# An antibody Fv against a bacterial hydrolase

Our target is a bacterial hydrolase, or possibly one domain of it: MKPNRVIYVDVDDTLIRTAGRKQIPMPASADYVRRMHSEGNQLYCWSRGGSEYARGVCESLGIADCFVAFLPKPDVLLDDRGSDVLDYCEVILPGNASNH

Our starting binder is this antibody Fv: VH: EVQLQESGPSLVKPSQTLSLTCSVTGDTDFIFFWSWIRKFPGNKLEYMGYILYGGSTNYHPSLKSRISITRDTSKNQHYLQLSSVTTEDTATYYCANIFQGYWGEGTLVTVSA VL: DIVLTQSPATLSVTPGDSVSLSCRASQSVRNLLHWYQQKSHESPRLLIKYTDELISGIPSRFSGSGSGTDFTLSINSVETEDFGMYFCQQSNNFRITFGGGTKLEIK

Here is the predicted structure of the unmutated complex.
């Protein structure tokens, strides 16, 4: 069993993309979420649109149950690492989701 | 595109329950948020509440004791019930998805004895 | 509730004028401030989301700016089709509220 990791997943341009007012699923990202969940990781979904927006989108995609919680993206981080807060986490672009 | 259409009575008596239906048609993929908004005489808009795809609801605190929003995803419909209405509930009622920018045509409901 | 105060209440202009409509929030709404147009006998129409993101199909003469508590909708060279009501709306912390509106009317 793999180590339990904490994974944050964005909504816009990650799980869905927008064409006009239509939202289109990005299946590679949804598959990544399902796979990471099945492997025992703790997933959090976050969005600048807020937690209710994130939950609603994930429910429509059928992946809401994969997430521990839904969060707004922060405007301010109070953190002792400052701008280096991402130095200790892997950053994956949505186009590379299937490779991880 | 998505179309939203409100339906229900245009006249309701005080103390009764106002019941409205919102029918959603067109490209209904990934409609995840259904809300009700009303516009009072004098152009004041009030957000009444919403229901998410999964059934979770959130209501304006001033309405929480009187409001119910439900949905039937197989029919692409959602419903507003507002109990114990008074003349102060006279307004144009809209169903809307404010995140995607879809609004119904609105329906005027008059509460009058 | 977060109160959105729009000013002016009415703005009378001649087509071709450029205008700015103000929306002030009682507390920060970050960038979660959106703008609607509503003409007589029509439904509200979303113009701008997230402060400055113009909705597809909305003319480029519309733009938005601001942050936190102070927001502006700008219309460069008002056209006759632009007259009507304008509302701001915030979605911060899922406590959605609307401003009182600005009526844009012909002078």

Let's look at the site. It includes a helical face carrying Glu52, Tyr53, Gly56, Val57, Glu59, Ser60 and Leu61. Around it lie the strand residues Ile16, Lys22, Gln23, Pro25 and Pro72, and the loop residues Gly20, Arg21, Arg48, Gly49, Lys73 and Asp75.

Antibody residues carry H: or L: for the heavy or light chain and are numbered sequentially along each; residues without a prefix belong to the target. Every structure and binding effect here is computed, and only experiments could confirm them. We compare each variant with the current lead, beginning with the starting Fv, which the model cannot place reliably on the target.

## CDR-H2 and the light-chain loops

With H:Ser56Lys applied in CDR-H2, predicted binding stays about the same. The lysine lies against Glu52 and forms a salt bridge with it, but also comes close to the positive Arg55. Attraction and repulsion may cancel, and we keep the serine.

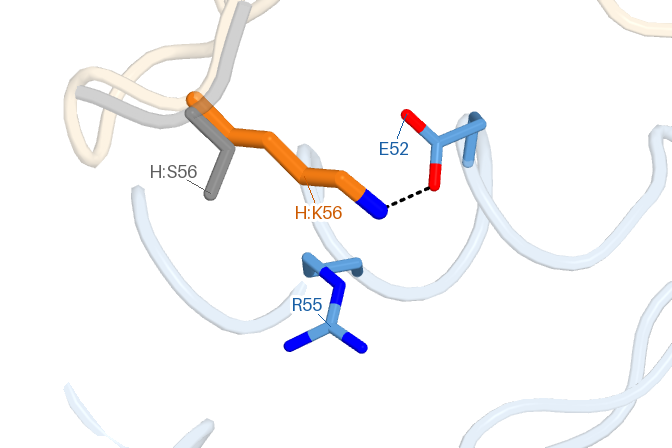
H:Ser56Lys beside Glu52 and Arg55, with the old side chain in gray, the new one in orange and target residues in blue. Dashes in these pictures mark polar contacts in a single prediction; only those that persist from model to model count as bonds in the text.

The variant combining H:Leu52Tyr in CDR-H2, H:Tyr102Met in CDR-H3 and L:Ser56Arg in CDR-L2 is modelled as a weaker binder. Its placement is as uncertain as the lead's, so we have no contacts to explain the drop and cannot single out a mutation.

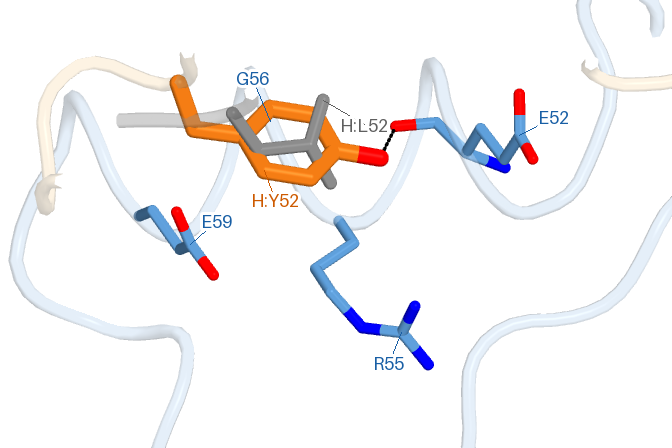
H:Leu52Tyr, shown with Glu52, Arg55, Gly56 and Glu59.

For predicted binding, L:Arg30Glu in CDR-L1 is harmful. It reverses a charge, but with no dependable structure before or after, we cannot yet name a partner for that charge. The arginine stays.

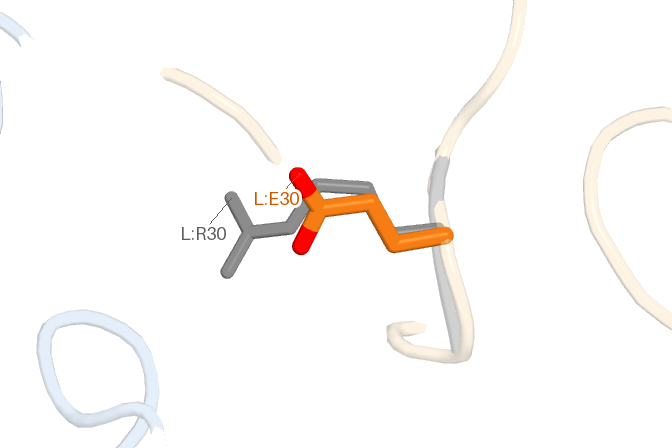
L:Arg30Glu, with the old binder laid onto the new pose and no target residue near enough to draw.

Together, H:Gly54Ser and H:Asn58Arg in CDR-H2 and L:Asn31His in CDR-L1 are a predicted gain for binding. Now we have an interface to read. H:Arg58 forms a salt bridge with Glu52, and H:Ser54 grazes Glu59. L:His31 rests against Arg48 and hydrogen-bonds to its backbone. Anchoring both the helix and a loop may be what settles the Fv, though we cannot divide the credit here. This becomes the current lead.

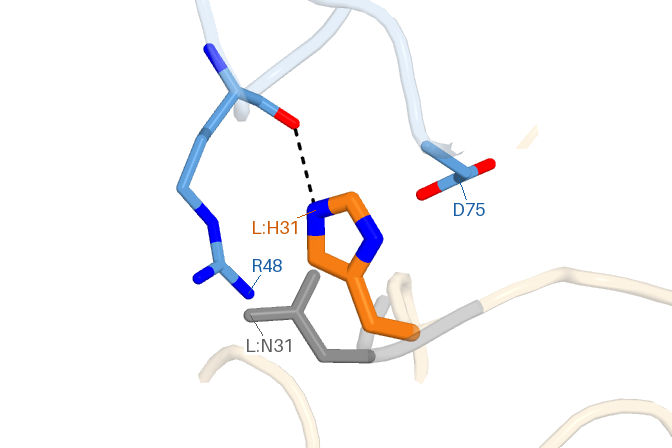
L:Asn31His, shown with Arg48 and Asp75.

Next we evaluate H:Arg58Ser, L:His31Asn and L:Leu32His, and the result is expected to bind far more loosely than the current lead. These mutations replace the arginine that pairs with Glu52, the histidine at Arg48 and the leucine lying against Gly49. The Fv no longer finds a reliable position, perhaps because both chains lose a foothold at once. We keep none of them.

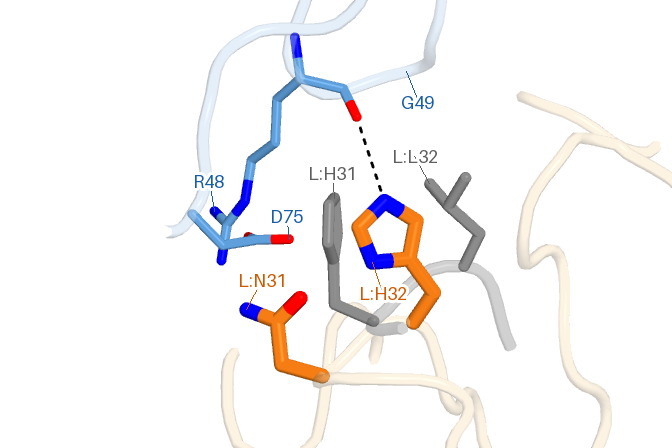
L:Leu32His and L:His31Asn, shown with Arg48, Gly49 and Asp75.

## CDR-H3 and CDR-H1

With H:Phe99Tyr applied in CDR-H3, binding is predicted to improve. Either ring lies against Tyr53, and the added hydroxyl shows no hydrogen bond to the target. The visible difference is elsewhere: H:Arg58 now nestles against Glu52 as well as pairing with its charge. The benefit may therefore be indirect. We carry the tyrosine forward.

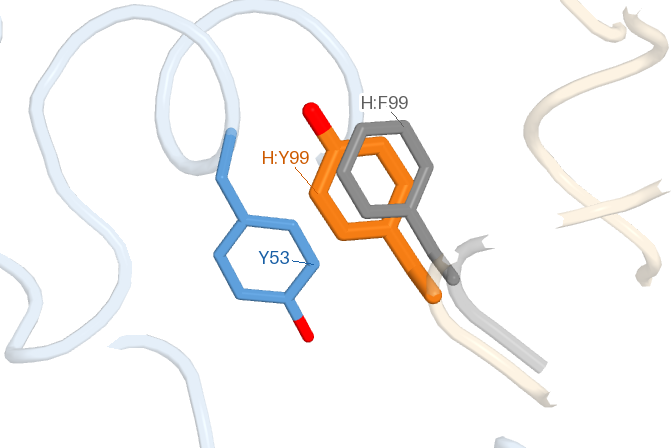
H:Phe99Tyr, shown with Tyr53.

The variant with H:Phe30Leu in CDR-H1, plus H:Tyr99Trp and H:Gly101Tyr in CDR-H3, is modelled as a weaker binder. H:Leu30 meets Lys22 and Gln23, where the phenylalanine met Pro25. The tryptophan reaches Glu52 as well as Tyr53, while H:Arg58 loses its close fit there. H:Tyr101 only brushes Arg21 and Gln23, and the backbone hydrogen bond that glycine made to Arg21 is gone.

H:Gln100 also loses its bond to Arg21, and H:Phe32 leaves Gln23, although L:His31 gains a hydrogen bond to Arg48. Extra bulk may displace CDR-H3, but the mutations are not separated. The lead stands.

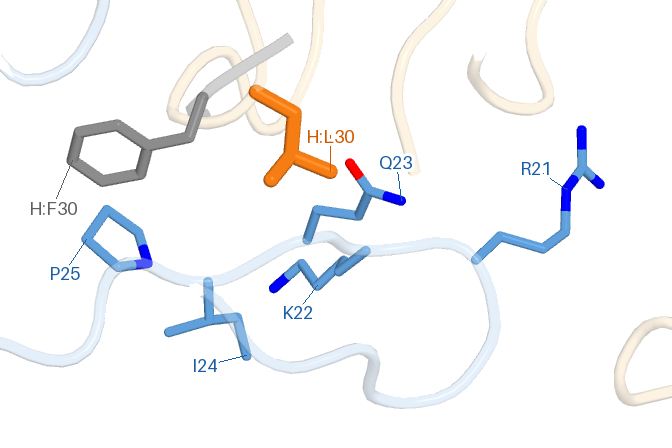
H:Phe30Leu, shown with Arg21, Lys22, Gln23, Ile24 and Pro25.

For predicted binding, the combination of H:Phe30Leu, H:Gln100Thr and L:Leu32Tyr is very harmful. In the lead, the phenylalanine touches Pro25, the glutamine lies along Gln23 and bonds to the Arg21 backbone, and the leucine covers Gly49. The variant cannot be placed with confidence. Threonine may be too short, or tyrosine too large, but these are guesses. We discard the set.

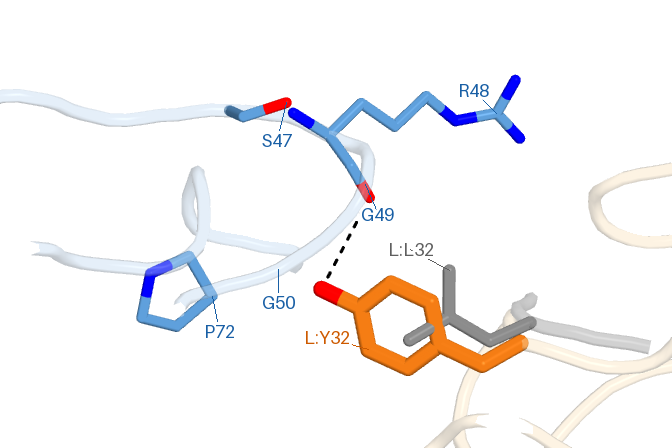
L:Leu32Tyr, shown with Ser47, Arg48, Gly49, Gly50 and Pro72.

H:Phe32Pro, in CDR-H1, is a predicted gain for binding. The phenylalanine touched Ile16, Gln23, Ser60 and Leu61. The compact proline sits against Val57 and Ser60 and keeps the backbone hydrogen bond to Ser60. Now watch the neighbor: H:Phe30 picks up Gln23, Ser60 and Leu61, taking over much of the vacated surface.

Proline plausibly makes room for that ring and may also stiffen the loop. H:Asp27 loses its salt bridge with Lys22, apparently an affordable price, and this is our new lead.

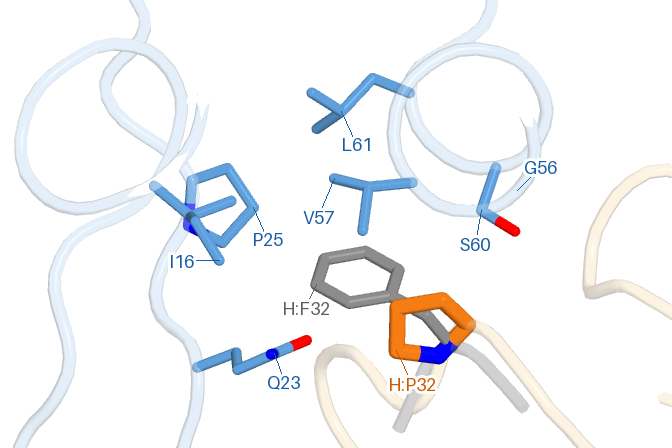
H:Phe32Pro, shown with Ile16, Gln23, Pro25, Gly56, Val57, Ser60 and Leu61.

## The acidic helix face and the flanking loops

We now evaluate H:Arg58Asn alone, and it is expected to bind more loosely than the current lead. Asparagine can hydrogen-bond to Glu52, but the salt bridge and close fit disappear. Arginine's reach and charge seem worth having despite the nearby Arg55, so it stays.

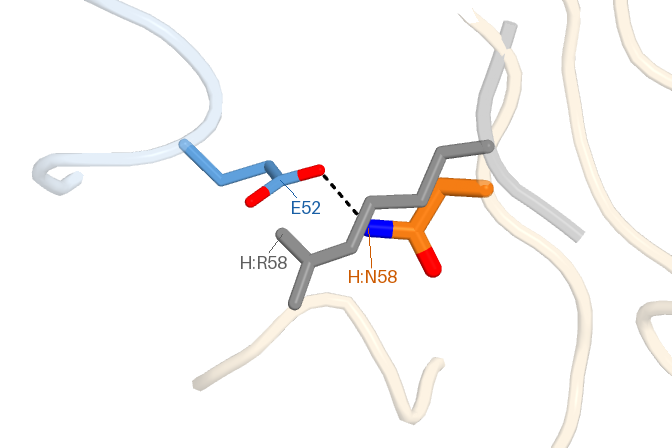
H:Arg58Asn, shown with Glu52.

With L:Ser56Glu applied in CDR-L2, predicted binding is essentially maintained. Serine hardly reaches Gly20, whereas glutamate lies against it and hydrogen-bonds to its backbone. The cost of stripping water from a carboxylate may offset the new bond. We keep the serine.

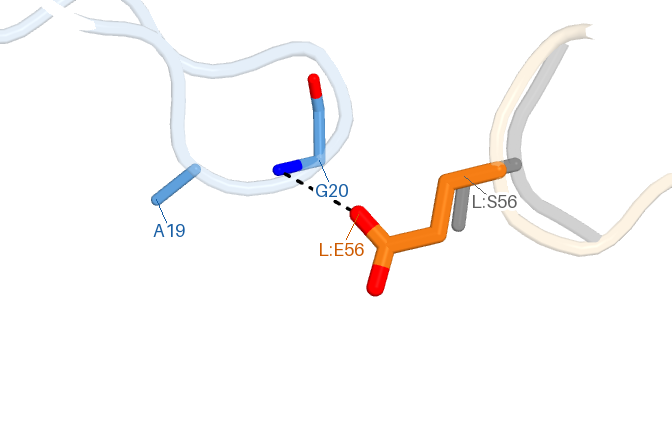
L:Ser56Glu, shown with Ala19 and Gly20.

The variant with H:Ser56Lys, L:His31Asn and L:Leu32Asn is modelled as a weaker binder. The lysine turns serine's hydrogen bond to Glu59 into a salt bridge, but H:Ser54 loses its own bond to that glutamate. L:Asn31 merely skims Arg48 and Asp75. L:Asn32 takes over the bond to the Arg48 backbone and gives up the contact with Gly49.

Lysine alone made little difference earlier, so we might suspect the lost CDR-L1 packing, though that comparison used a different lead. We keep none of these mutations.

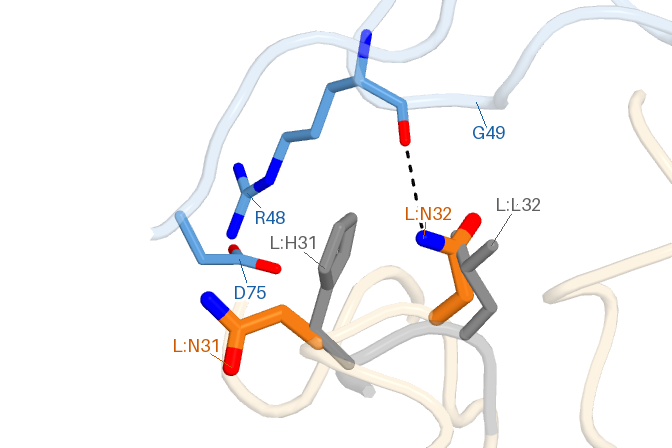
L:Leu32Asn and L:His31Asn, shown with Arg48, Gly49 and Asp75.

For predicted binding, H:Tyr50Lys in CDR-H2 is very harmful. Tyrosine both lies against Glu52 and hydrogen-bonds to it. You might expect lysine to suit an acid, yet it makes no lasting contact with the target. H:Pro32 also comes away from Val57 and Ser60, and H:Ser54 loses its bond to Glu59.

New contacts from H:Phe33 to Val57 and a salt bridge from H:Arg58 to Glu59 do not compensate. The rigid ring probably helps seat the helix, and we retain it.

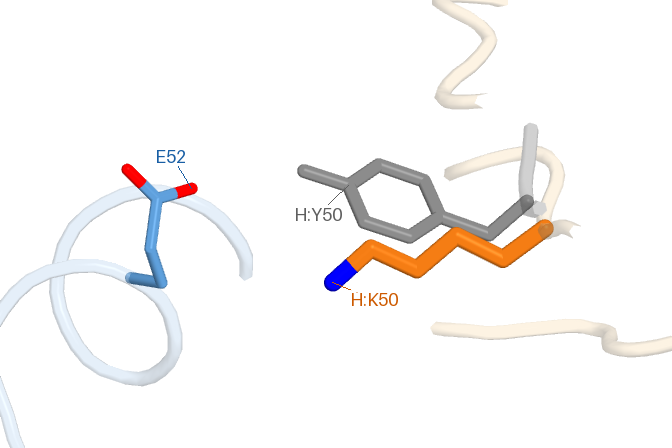
H:Tyr50Lys, shown with Glu52.

H:Tyr99Phe is a predicted loss for binding. The ring still meets Tyr53, but H:Arg58 loses its snug fit against Glu52, mirroring the forward mutation. That fit was also lost in the tryptophan variant, which suggests that tyrosine supports the arrangement around Glu52, by a route the contacts don't reveal. Tyrosine stays.

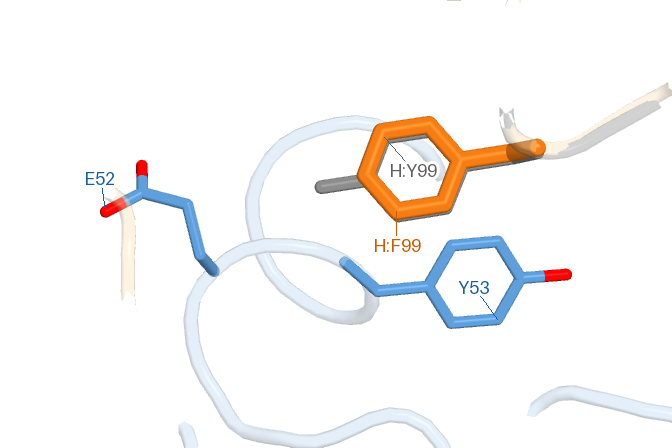
H:Tyr99Phe, shown with Glu52 and Tyr53.

## CDR-H2 along the helix

Now we evaluate H:Tyr53Leu, and it is expected to bind more tightly than the current lead. Both residues rest against Ser60 and hydrogen-bond to it through their backbone, so the local contacts don't explain the gain. H:Phe30 now reaches Ile16, while H:Pro32 eases off Ser60. Perhaps the smaller side chain lets CDR-H1 settle better. We adopt the leucine.

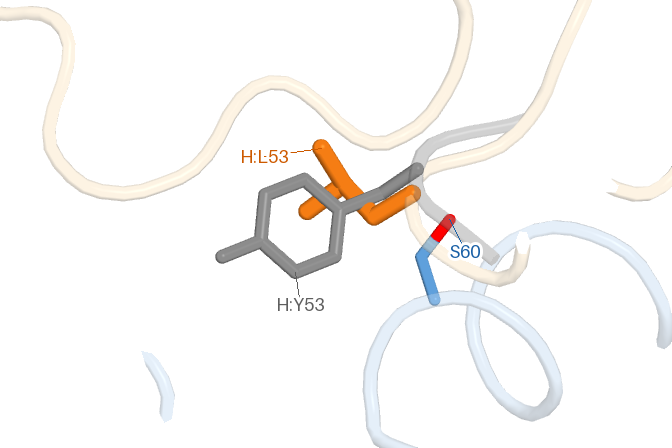
H:Tyr53Leu, shown with Ser60.

With H:Leu52Val applied, predicted binding is about unchanged. Valine covers Gly56 and Glu59 as leucine does. H:Phe33 gains contact with Val57, while H:Ser54 and H:Ser56 lose their hydrogen bonds to Glu59. These shifts may balance, and we keep the leucine.

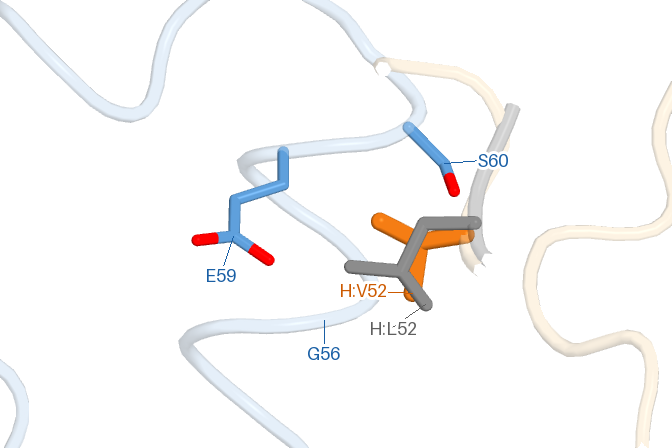
H:Leu52Val, shown with Gly56, Glu59 and Ser60.

## The assembled interface

The best design overall is the lead that emerged with H:Tyr53Leu: VH: EVQLQESGPSLVKPSQTLSLTCSVTGDTDFIPFWSWIRKFPGNKLEYMGYILLSGSTRYHPSLKSRISITRDTSKNQHYLQLSSVTTEDTATYYCANIYQGYWGEGTLVTVSA VL: DIVLTQSPATLSVTPGDSVSLSCRASQSVRHLLHWYQQKSHESPRLLIKYTDELISGIPSRFSGSGSGTDFTLSINSVETEDFGMYFCQQSNNFRITFGGGTKLEIK

It also carries H:Phe32Pro, H:Gly54Ser, H:Asn58Arg, H:Phe99Tyr and L:Asn31His. It is predicted to bind far better than the starting Fv, although confidence in the modelled interface is only moderate.

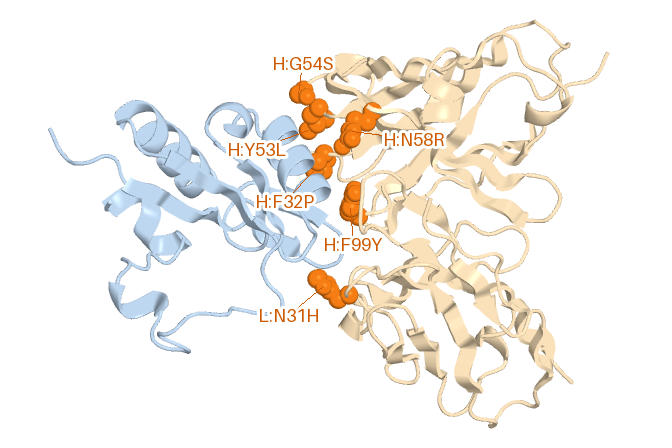
The whole final complex, with the target in pale blue, the binder in pale orange and side chains that differ from the start as orange spheres.

## What this target wants

The predictions favor a heavy chain fitted closely to the helix. Glu52 is best served by an aromatic hydrogen-bonding partner at H:Tyr50 and a long positive side chain at H:Arg58. Next to it, Tyr53 favors tyrosine over phenylalanine at H:99. Single mutations support each of these choices.

Further along the helix, the models favor compact residues: proline at H:32, leucine at H:53, and leucine or valine at H:52. These accompany an aromatic H:Phe30 spread across Ile16, Gln23, Pro25, Val57, Ser60 and Leu61. H:Ser54 and H:Ser56 supply hydrogen bonds to Glu59, though these look expendable.

At the flanks, H:Gln100, H:Gly101 and H:Tyr102 hydrogen-bond with Arg21, while L:His31 and L:Leu32 cover Arg48 and Gly49. Changes at these positions came only in combinations, so their individual value is less certain. Complementary charges complete the model: L:Arg30 with Asp75, L:Glu53 with Arg48, and H:Asp27 with Lys22.

The predictions argue against making L:30 acidic, shortening H:Arg58, or trading the H:Tyr50 ring for lysine. More tentatively, they discourage extra bulk in CDR-H3 and replacing H:Phe30 or L:Leu32. An added salt bridge or hydrogen bond is no guarantee of better predicted binding here; the models favor side chains that also let their neighbors fit the target.